Client: The target is the phage gp6-like head-tail connector protein from Lactobacillaceae.

Target sequence: MAETQTDLQRLKNSLRVPDSITEDDAQLQNYLDAAKEYLSNTIDDQDRLSTERAKLVMFSIAELLYQNRGNQKVMKDFPYTLRVLINSLKY

Starting minibinder sequence: NNYVPESILRKYGKLWLDEIENAEDVLTLSEAHQAFMKYVEEISEETGVSVEIAEAKLAELLN

Predicted complex (target, then binder):
């Protein structure tokens, strides 16, 4: 009985937040939206935004924002592998 | 010896990105990093350069 998880559900699982704990759902969705906005502004090719590597980047950025309480300066100093993936989407 | 032919870098860079795109489920960043280092090690073995140099060169190519 596997079913497709929402992006929010997947982010919560990655952060080890139980599905039944919903106090942060709006903020977590805001982090996902911020990650999506970052990618939309950074990547010119719209077709690349739906790739698996773009999804990986989206979740990774949202996790970083959560771990840093939304401090957007983390978006200027990404971990090495994440930066490599972002650059591969730009070209 | 710091030389890695661009063709070798492009070969393994493509293998890495294809592995990410063809995964049945979206990989985690940790899994993508582990795969990246696997290809770095293959470059190092094929060319004789150190793992550190192969890593820098592969990352530079994909920039």
């Amino acid at each position: 009985m596997a079913e497709t998880q929402t992006d929010l559900q997947r982010l919560k699982n990655s952060l080890r937040v139980p599905d039944s704990i919903t106090e942060d759902d709006a903020q977590l969705q805001n982090y996902l939206d911020a990650a999506k906005e970052y990618l939309s502004n950074t990547i010119d090719d719209q077709d690349r935004l739906s790739t698996e590597r773009a999804k990986l980047v989206m979740f990774s950025i949202a996790e970083l924002l959560y771990q840093n309480r939304g401090n957007q300066k983390v978006m200027k100093d990404f971990p090495y592998t994440l930066r490599v993936l972002i650059n591969s989407l730009k070209y | 010896n710091n030389y890695v032919p661009e063709s070798i870098l492009r070969k393994y860079g493509k293998l890495w990105l294809d592995e990410i795109e063809n995964a049945e489920d979206v990989l985690t960043l940790s899994e993508a990093h582990q795969a990246f280092m696997k290809y770095v090690e293959e470059i190092s073995e094929e060319t004789g350069v150190s793992v550190e140099i192969a890593e820098a060169k592969l990352a530079e190519l994909l920039n």

Consultant: All structures and outcomes here are computed predictions, untested by experiment.

Client: The first round edits the binder with Trp16Ile/Phe36Trp/Ala59Ser/Leu62Thr. Trp16 lies against target Thr81, Val84 and Leu85, Phe36 and Ala59 against target Tyr80, and Leu62 against Val84. Is binding up, down or flat?

Consultant: Down, by prediction, so the start remains the running best. The variant has no reliable pose, but shrinking two large hydrophobic side chains may uncover the patch around target Val84.

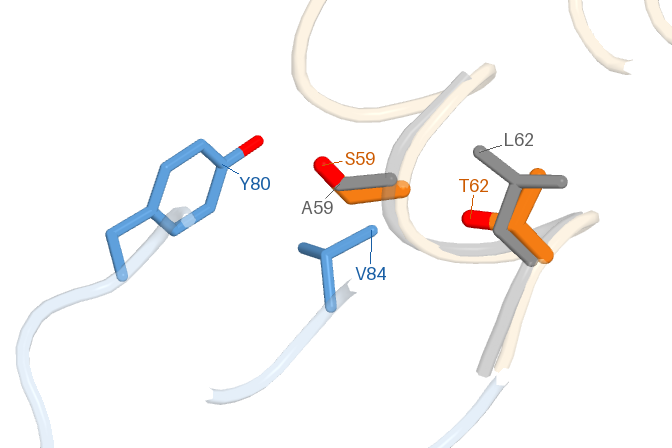
Leu62Thr and Ala59Ser are laid onto the earlier pose near target Tyr80 and Val84, with old side chains gray, new ones orange and target residues blue. Throughout, dashed lines are the polar contacts of just the one model drawn; the description keeps to bonds found in a majority of the models.

Client: In the binder's second helix, Leu29 touches target Thr81 and Leu82, His33 hydrogen-bonds to Thr81, and Phe36 meets Tyr80. The terminal Asn63 hydrogen-bonds to target Asn87. Is Leu29Arg/His33Arg/Phe36Ile/Asn63Ser worth it?

Consultant: Probably not; binding is predicted to fall. The new contacts are uncertain, though two long, charged arginines may fit poorly around target Thr81 and Leu82.

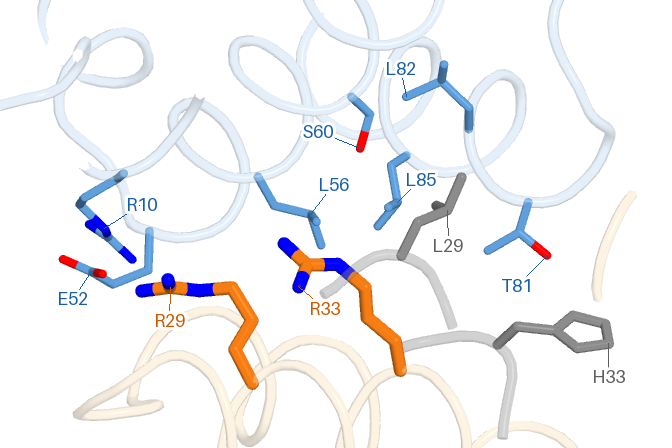
Leu29Arg and His33Arg are overlaid on the earlier pose near target Leu56, Thr81 and Leu82.

Client: Tell me whether Leu27Lys/Leu29Ser/His33Val/Leu62Ile improves affinity. Leu27, in a binder loop, grazes target Leu56, while Leu29 and His33 share target Thr81 and Leu62 covers Val84.

Consultant: No, predicted affinity drops, and no dependable pose emerges. Valine cannot make histidine's side-chain hydrogen bond and serine offers little hydrophobic surface, so either could contribute.

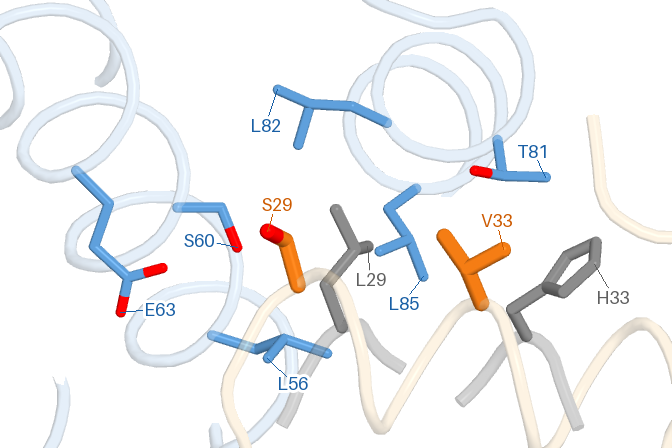
Leu29Ser and His33Val appear with target Ser60, Thr81 and Leu82.

Client: Is Ile20Asn/Thr28Phe/Glu55Ile/Leu62His likely to make the binder stickier? Ile20 rests on target Arg53, Thr28 brushes Leu56, and Leu62 meets Val84. Glu55 touches target Tyr80 and hydrogen-bonds to it through its own backbone.

Consultant: No, it is predicted to be less sticky. Without a trustworthy pose, I can only suggest that polar replacements at 20 and 62 weaken hydrophobic packing.

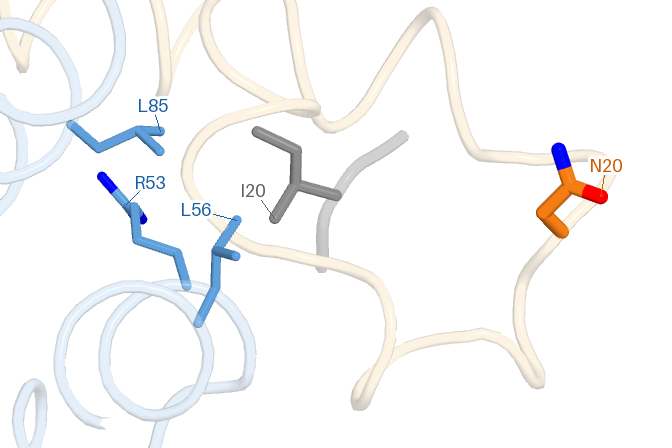
Ile20Asn is placed on the earlier pose beside target Arg53, Leu56 and Leu85.

Client: Binder Glu21 forms a salt bridge with target Arg53 and hydrogen-bonds to the backbone of Glu52 and Arg53. Val26 touches target Arg10, Lys55 and Leu56, Thr28 grazes Leu56, and Leu29 meets Thr81 and Leu82. How would Glu21Lys/Val26Tyr/Thr28Lys/Leu29Lys fare?

Consultant: It is expected to do worse than the running best. Its placement is unresolved, but the added lysines may be repelled by target Arg10, Arg53 and Lys55.

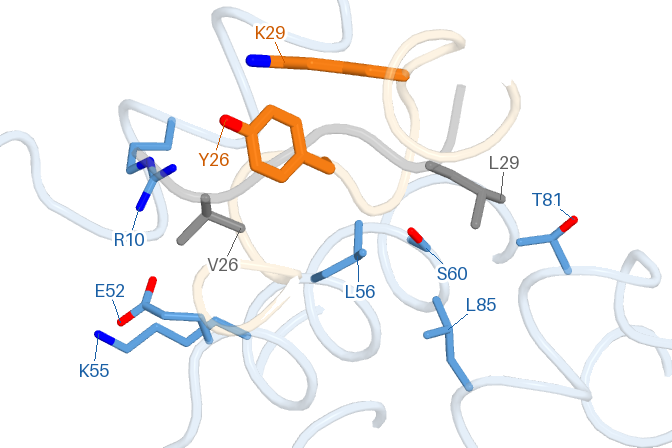
Val26Tyr and Leu29Lys are overlaid on the earlier pose near target Arg10, Lys55 and Thr81.

Client: Leu29Gln alone replaces the binder leucine lying against target Thr81 and Leu82. Up, down or flat?

Consultant: Down in the prediction, with no reliable pose. This isolates position 29. Glutamine is roughly leucine's size but polar, which suggests that the site needs hydrophobic packing.

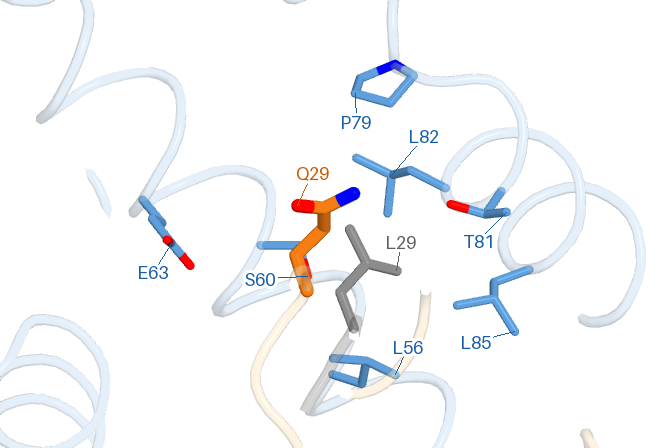
Leu29Gln appears among target Leu56, Thr81, Leu82 and Leu85.

Client: Is Leu17Ser/Ile20Phe/Val26Tyr/His33Ser worthwhile? Binder Leu17 skims target Arg53, Leu85 and Ser88, and Ile20 leans on Arg53. Val26 meets target Arg10, Lys55 and Leu56, and His33 bonds to Thr81.

Consultant: Probably not; weaker binding is predicted, and the pose is uncertain. The aromatic rings might crowd the interface while the serines leave gaps, but these effects cannot be separated.

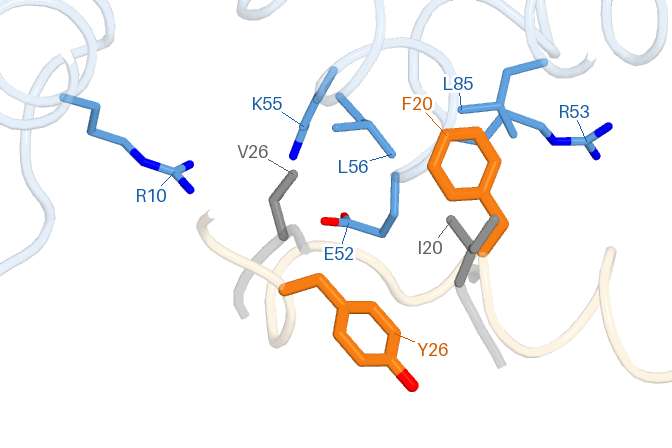
Ile20Phe and Val26Tyr are set on the earlier pose near target Arg10, Arg53 and Leu56.

Client: Does Val26Pro improve affinity? This valine sits in the loop between the binder's first two helices, against target Arg10, Lys55 and Leu56.

Consultant: Yes, predicted affinity improves greatly, and this becomes the running best. Pro26 keeps only the Arg10 contact, while binder Glu21 loses its salt bridge and backbone hydrogen bond to target Arg53. The contacts therefore don't explain the gain. Proline restricts the backbone and might hold the loop in a useful shape.

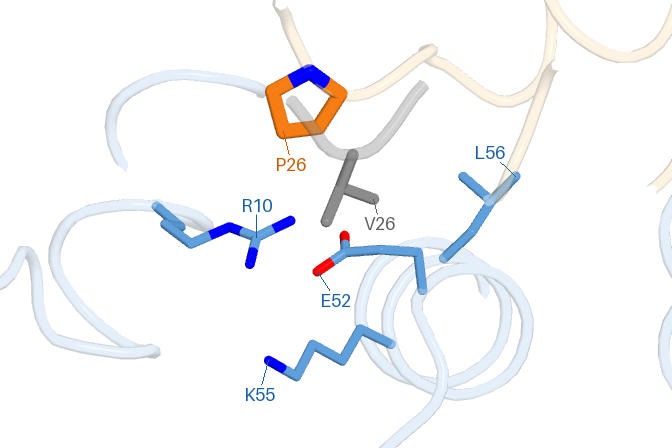
Val26Pro is shown with target Arg10, Lys55 and Leu56.

Client: With Pro26 carried forward, would Asp18Arg/Glu19Ser/Glu55Thr/Asn63Leu make the binder stickier? Asp18 and Glu19 have no steady target partner. Glu55 touches target Tyr80, and Asn63 bonds to Asn87 and touches Tyr91.

Consultant: No, it is predicted to be far less sticky, with no dependable pose. Lost contacts at 55 and 63 or the removal of negative charge could be responsible.

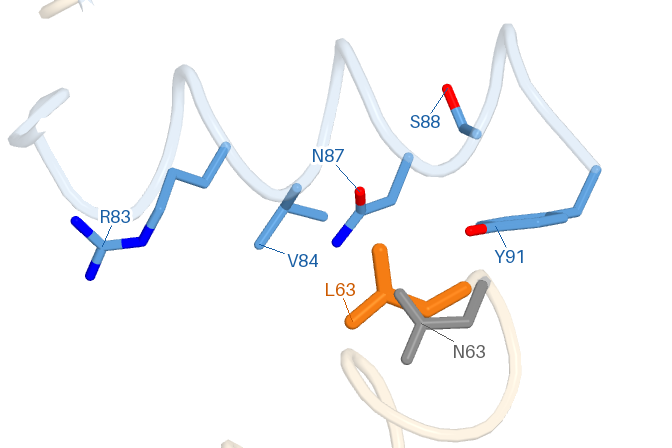
Asn63Leu is laid onto the earlier pose near target Asn87 and Tyr91.

Client: Were the binder to carry Ile20Asp/Leu29Val/Glu55Val/Leu62Glu, how would it fare? Ile20 contacts target Arg53, Leu29 meets Thr81 and Leu82, Glu55 meets Tyr80, and Leu62 covers Val84.

Consultant: Far worse than the running best, by prediction. Its contacts are unresolved, but acids at 20 and 62 probably suit hydrophobic packing poorly, and valine may be too short at 29.

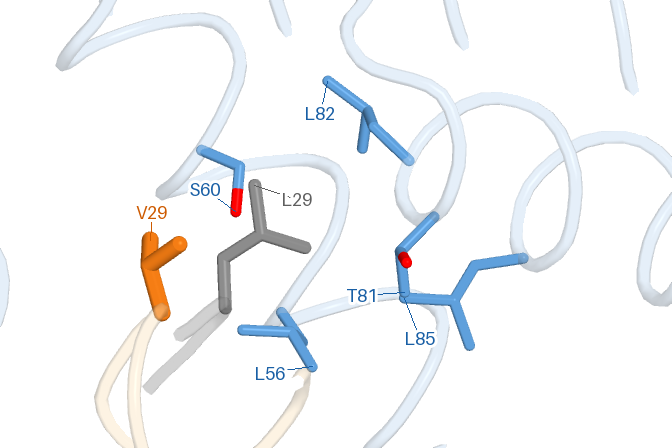
Leu29Val is overlaid on the earlier pose beside target Thr81, Leu82 and Leu85.

Client: Binder Leu17 and Ile20 rest on target Arg53, and Pro26 on Arg10. Glu21 touches target Thr51 and Glu52, bonding to the latter's backbone. Up, down or flat after Leu17Gly/Ile20Thr/Glu21Tyr/Pro26Ala?

Consultant: Predicted binding is sharply down, and the variant cannot be placed reliably. Glycine may loosen the first helix, while the other edits remove hydrophobic surface, an acid and the loop's proline.

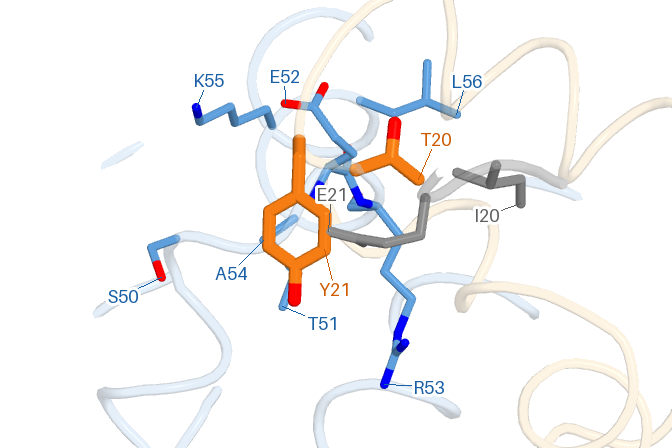
Glu21Tyr and Ile20Thr are placed on the earlier pose near target Thr51, Glu52 and Arg53.

Client: Is Glu21Asp/Asp25Glu/Ala59Val/Asn63Gln worth it? Binder Glu21 lies by target Thr51 and Glu52, and Asp25 has no steady partner. Ala59 grazes target Tyr80 and Val84, and Asn63 meets Asn87 and Tyr91.

Consultant: Not for binding; little change is expected, so the running best stays. Asp21 forms a salt bridge with target Arg53 and Val59 settles against Tyr80, but Gln63 loses the hydrogen bond to Asn87. Gains and losses may cancel.

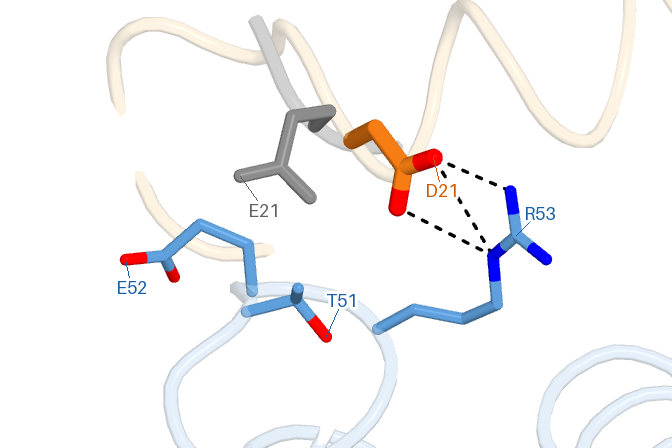
Glu21Asp appears with target Thr51, Glu52 and Arg53.

Client: Tell me whether Thr28Ser/Leu29Ser/Glu55Arg/Leu62Tyr improves affinity. Binder Thr28 brushes target Leu56, Leu29 sits against Thr81 and Leu82, Glu55 against Tyr80, and Leu62 against Val84.

Consultant: No, predicted affinity drops steeply. Ser28 and Arg55 keep the same partners, and Tyr62 adds target Asn87 and Ser88. Ser29 trades its packing for a hydrogen bond to target Ser60. That trade is a plausible cause, given Leu29Gln, though it is not isolated here.

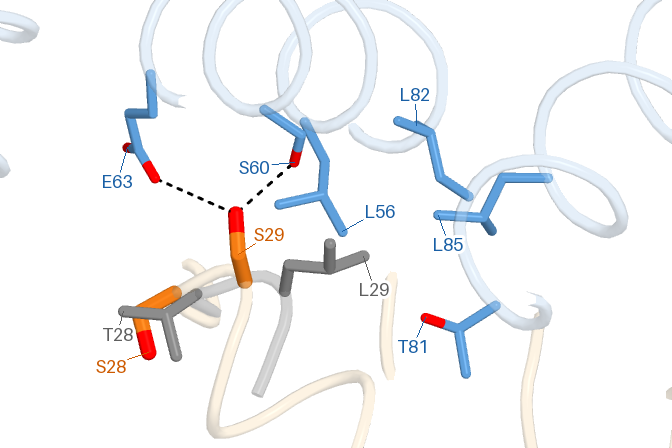
Leu29Ser and Thr28Ser are shown with target Leu56, Ser60, Thr81 and Leu82.

Client: Is Glu21Asp/Pro26Val/Ala59Ile/Asn63Met likely to make the binder stickier? Glu21 touches target Thr51 and Glu52, and Pro26 touches Arg10. Ala59 hardly reaches target Tyr80 and Val84, and Asn63 meets Asn87 and Tyr91.

Consultant: Yes, it is predicted to be stickier, and all four edits enter the running best. Asp21 pairs with target Arg53, and Val26 contacts Arg10, Lys55, Leu56 and Phe59. Ile59 reaches target Tyr80, while Met63 lies along Arg83 and Val84, its backbone bonding to Asn87. Binder Leu17, Ile20 and Leu29 also pick up target Ser88, Leu85 and Ser60, respectively. Broader packing plus the salt bridge may explain the gain, but no single edit can take the credit.

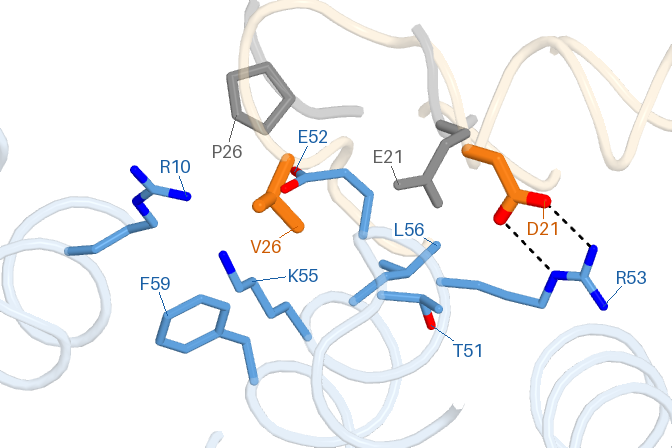
Pro26Val and Glu21Asp appear with target Arg10, Arg53, Leu56 and Phe59.

Client: How would that binder fare with Val26Asp/Phe36Tyr/Glu55Thr/Met63Leu? Val26 and Met63 have the contacts you just described, Phe36 touches target Tyr80, and Glu55 hydrogen-bonds to it.

Consultant: It is expected to do far worse than the running best. Asp26 forms a salt bridge with target Arg10 but leaves Lys55, Leu56 and Phe59. Thr55 loses the bond to Tyr80, while Tyr36 and Leu63 keep their partners. The new charge pair probably cannot repay the losses.

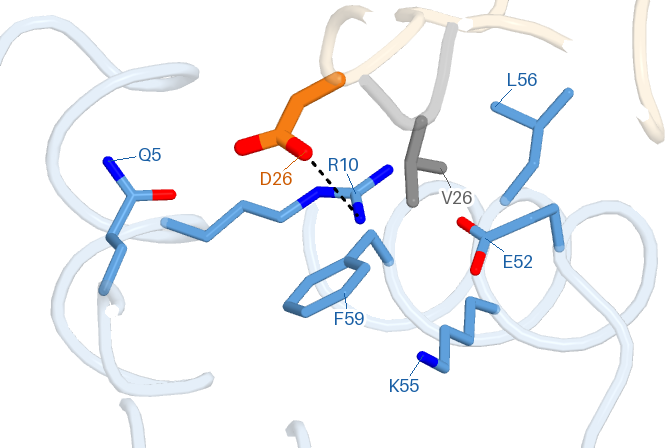
Val26Asp is shown among target Arg10, Lys55, Leu56 and Phe59.

Client: Binder Leu29 now touches target Ser60, Thr81 and Leu82. Up, down or flat after Leu29Asp?

Consultant: Far down, by prediction. Asp29 keeps only Ser60, and binder His33 shifts its hydrogen bond from target Thr81 to Tyr80. Burying a charge near target Leu82 is probably costly, consistent with glutamine's poor showing here.

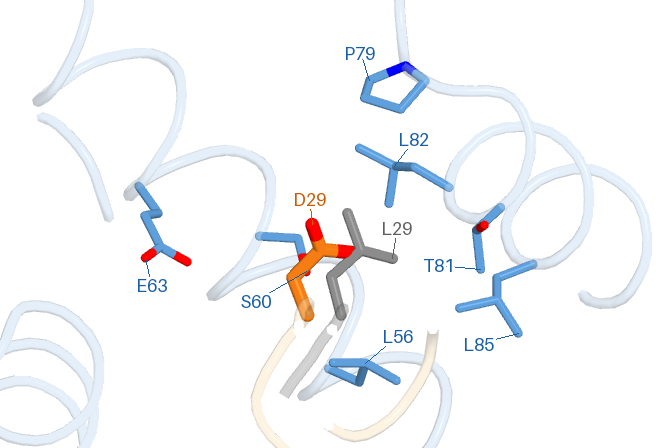
Leu29Asp appears with target Ser60, Thr81 and Leu82.

Client: Binder Asp21, in the first helix, lies against target Arg53 and forms a salt bridge with it. Is Asp21His worth it?

Consultant: Probably not; binding is predicted to fall a long way, with no trustworthy pose. Histidine is bulkier and mostly neutral, so it is probably a poor partner for arginine.

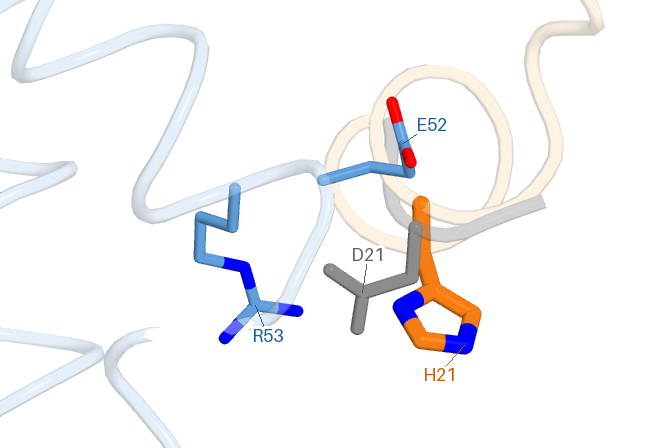
Asp21His is shown beside target Glu52 and Arg53.

Client: Does Met63Leu improve affinity? The binder's methionine rests on target Arg83 and Val84, and its backbone bonds to Asn87.

Consultant: No, predicted affinity is about steady, and Met63 stays. Leucine keeps the same contacts, which suggests that either hydrophobic side chain serves. The backbone bond needs no particular side-chain group.

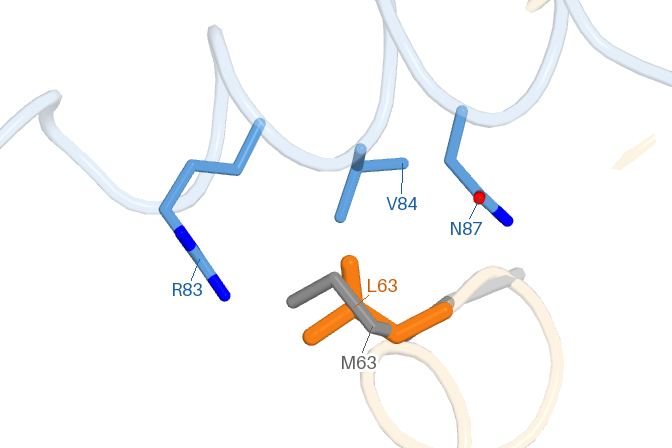
Met63Leu appears with target Arg83, Val84 and Asn87.

Client: Would Asp21Ile, replacing the acid paired with target Arg53, make the binder stickier?

Consultant: No, it is predicted to be far less sticky, and its pose is uncertain. Isoleucine offers neither charge nor side-chain hydrogen bonds. Together with histidine's result, this suggests that an acid matters here.

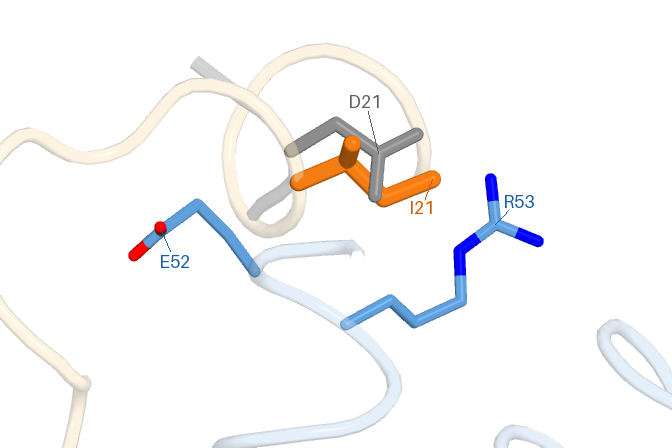
Asp21Ile is laid onto the earlier pose beside target Glu52 and Arg53.

Client: Which design is best overall?

Consultant: The one from round fourteen, which differs from the start by Glu21Asp/Ala59Ile/Asn63Met, since position 26 is valine again. It is predicted to bind far better than the start, with a confidently modelled interface.

Its sequence: NNYVPESILRKYGKLWLDEIDNAEDVLTLSEAHQAFMKYVEEISEETGVSVEIAEAKLIELLM

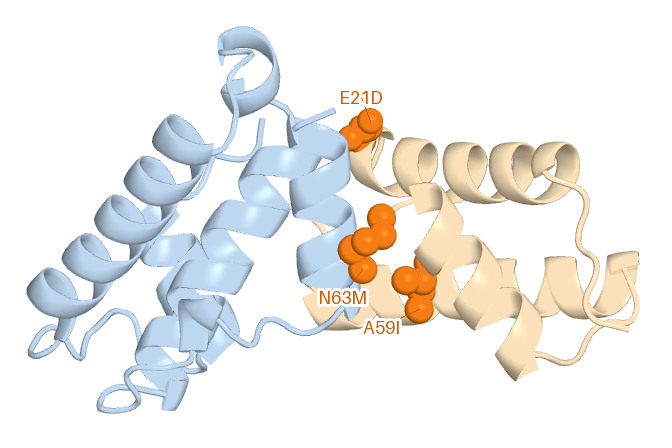
The whole final complex shows the target in pale blue and the binder in pale orange, with side chains that differ from the start as orange spheres.

Client: What does this target want from a binder?

Consultant: The predictions most clearly favor leucine at binder position 29, against target Ser60, Thr81 and Leu82, and an acid at 21, where aspartate pairs with target Arg53. At 26 they favor a compact nonpolar residue: proline beats valine in the starting design, although the best design carries valine. Methionine and leucine do about equally well at 63.

Support for the rest comes only from modelled contacts and grouped edits. It favors hydrophobic Trp16, Leu17, Ile20 and Leu62 over target Arg53, Val84 and Leu85, with His33 hydrogen-bonding to target Thr81. Around target Tyr80, it favors packing from Phe36 and Ile59 and a hydrogen bond from Glu55.

The predictions argue against polar or charged residues at 29 and against losing the acid at 21. More tentatively, they disfavor tyrosine or aspartate at 26, added positive charge near the target's basic residues, and giving up hydrophobic packing for a new polar bond.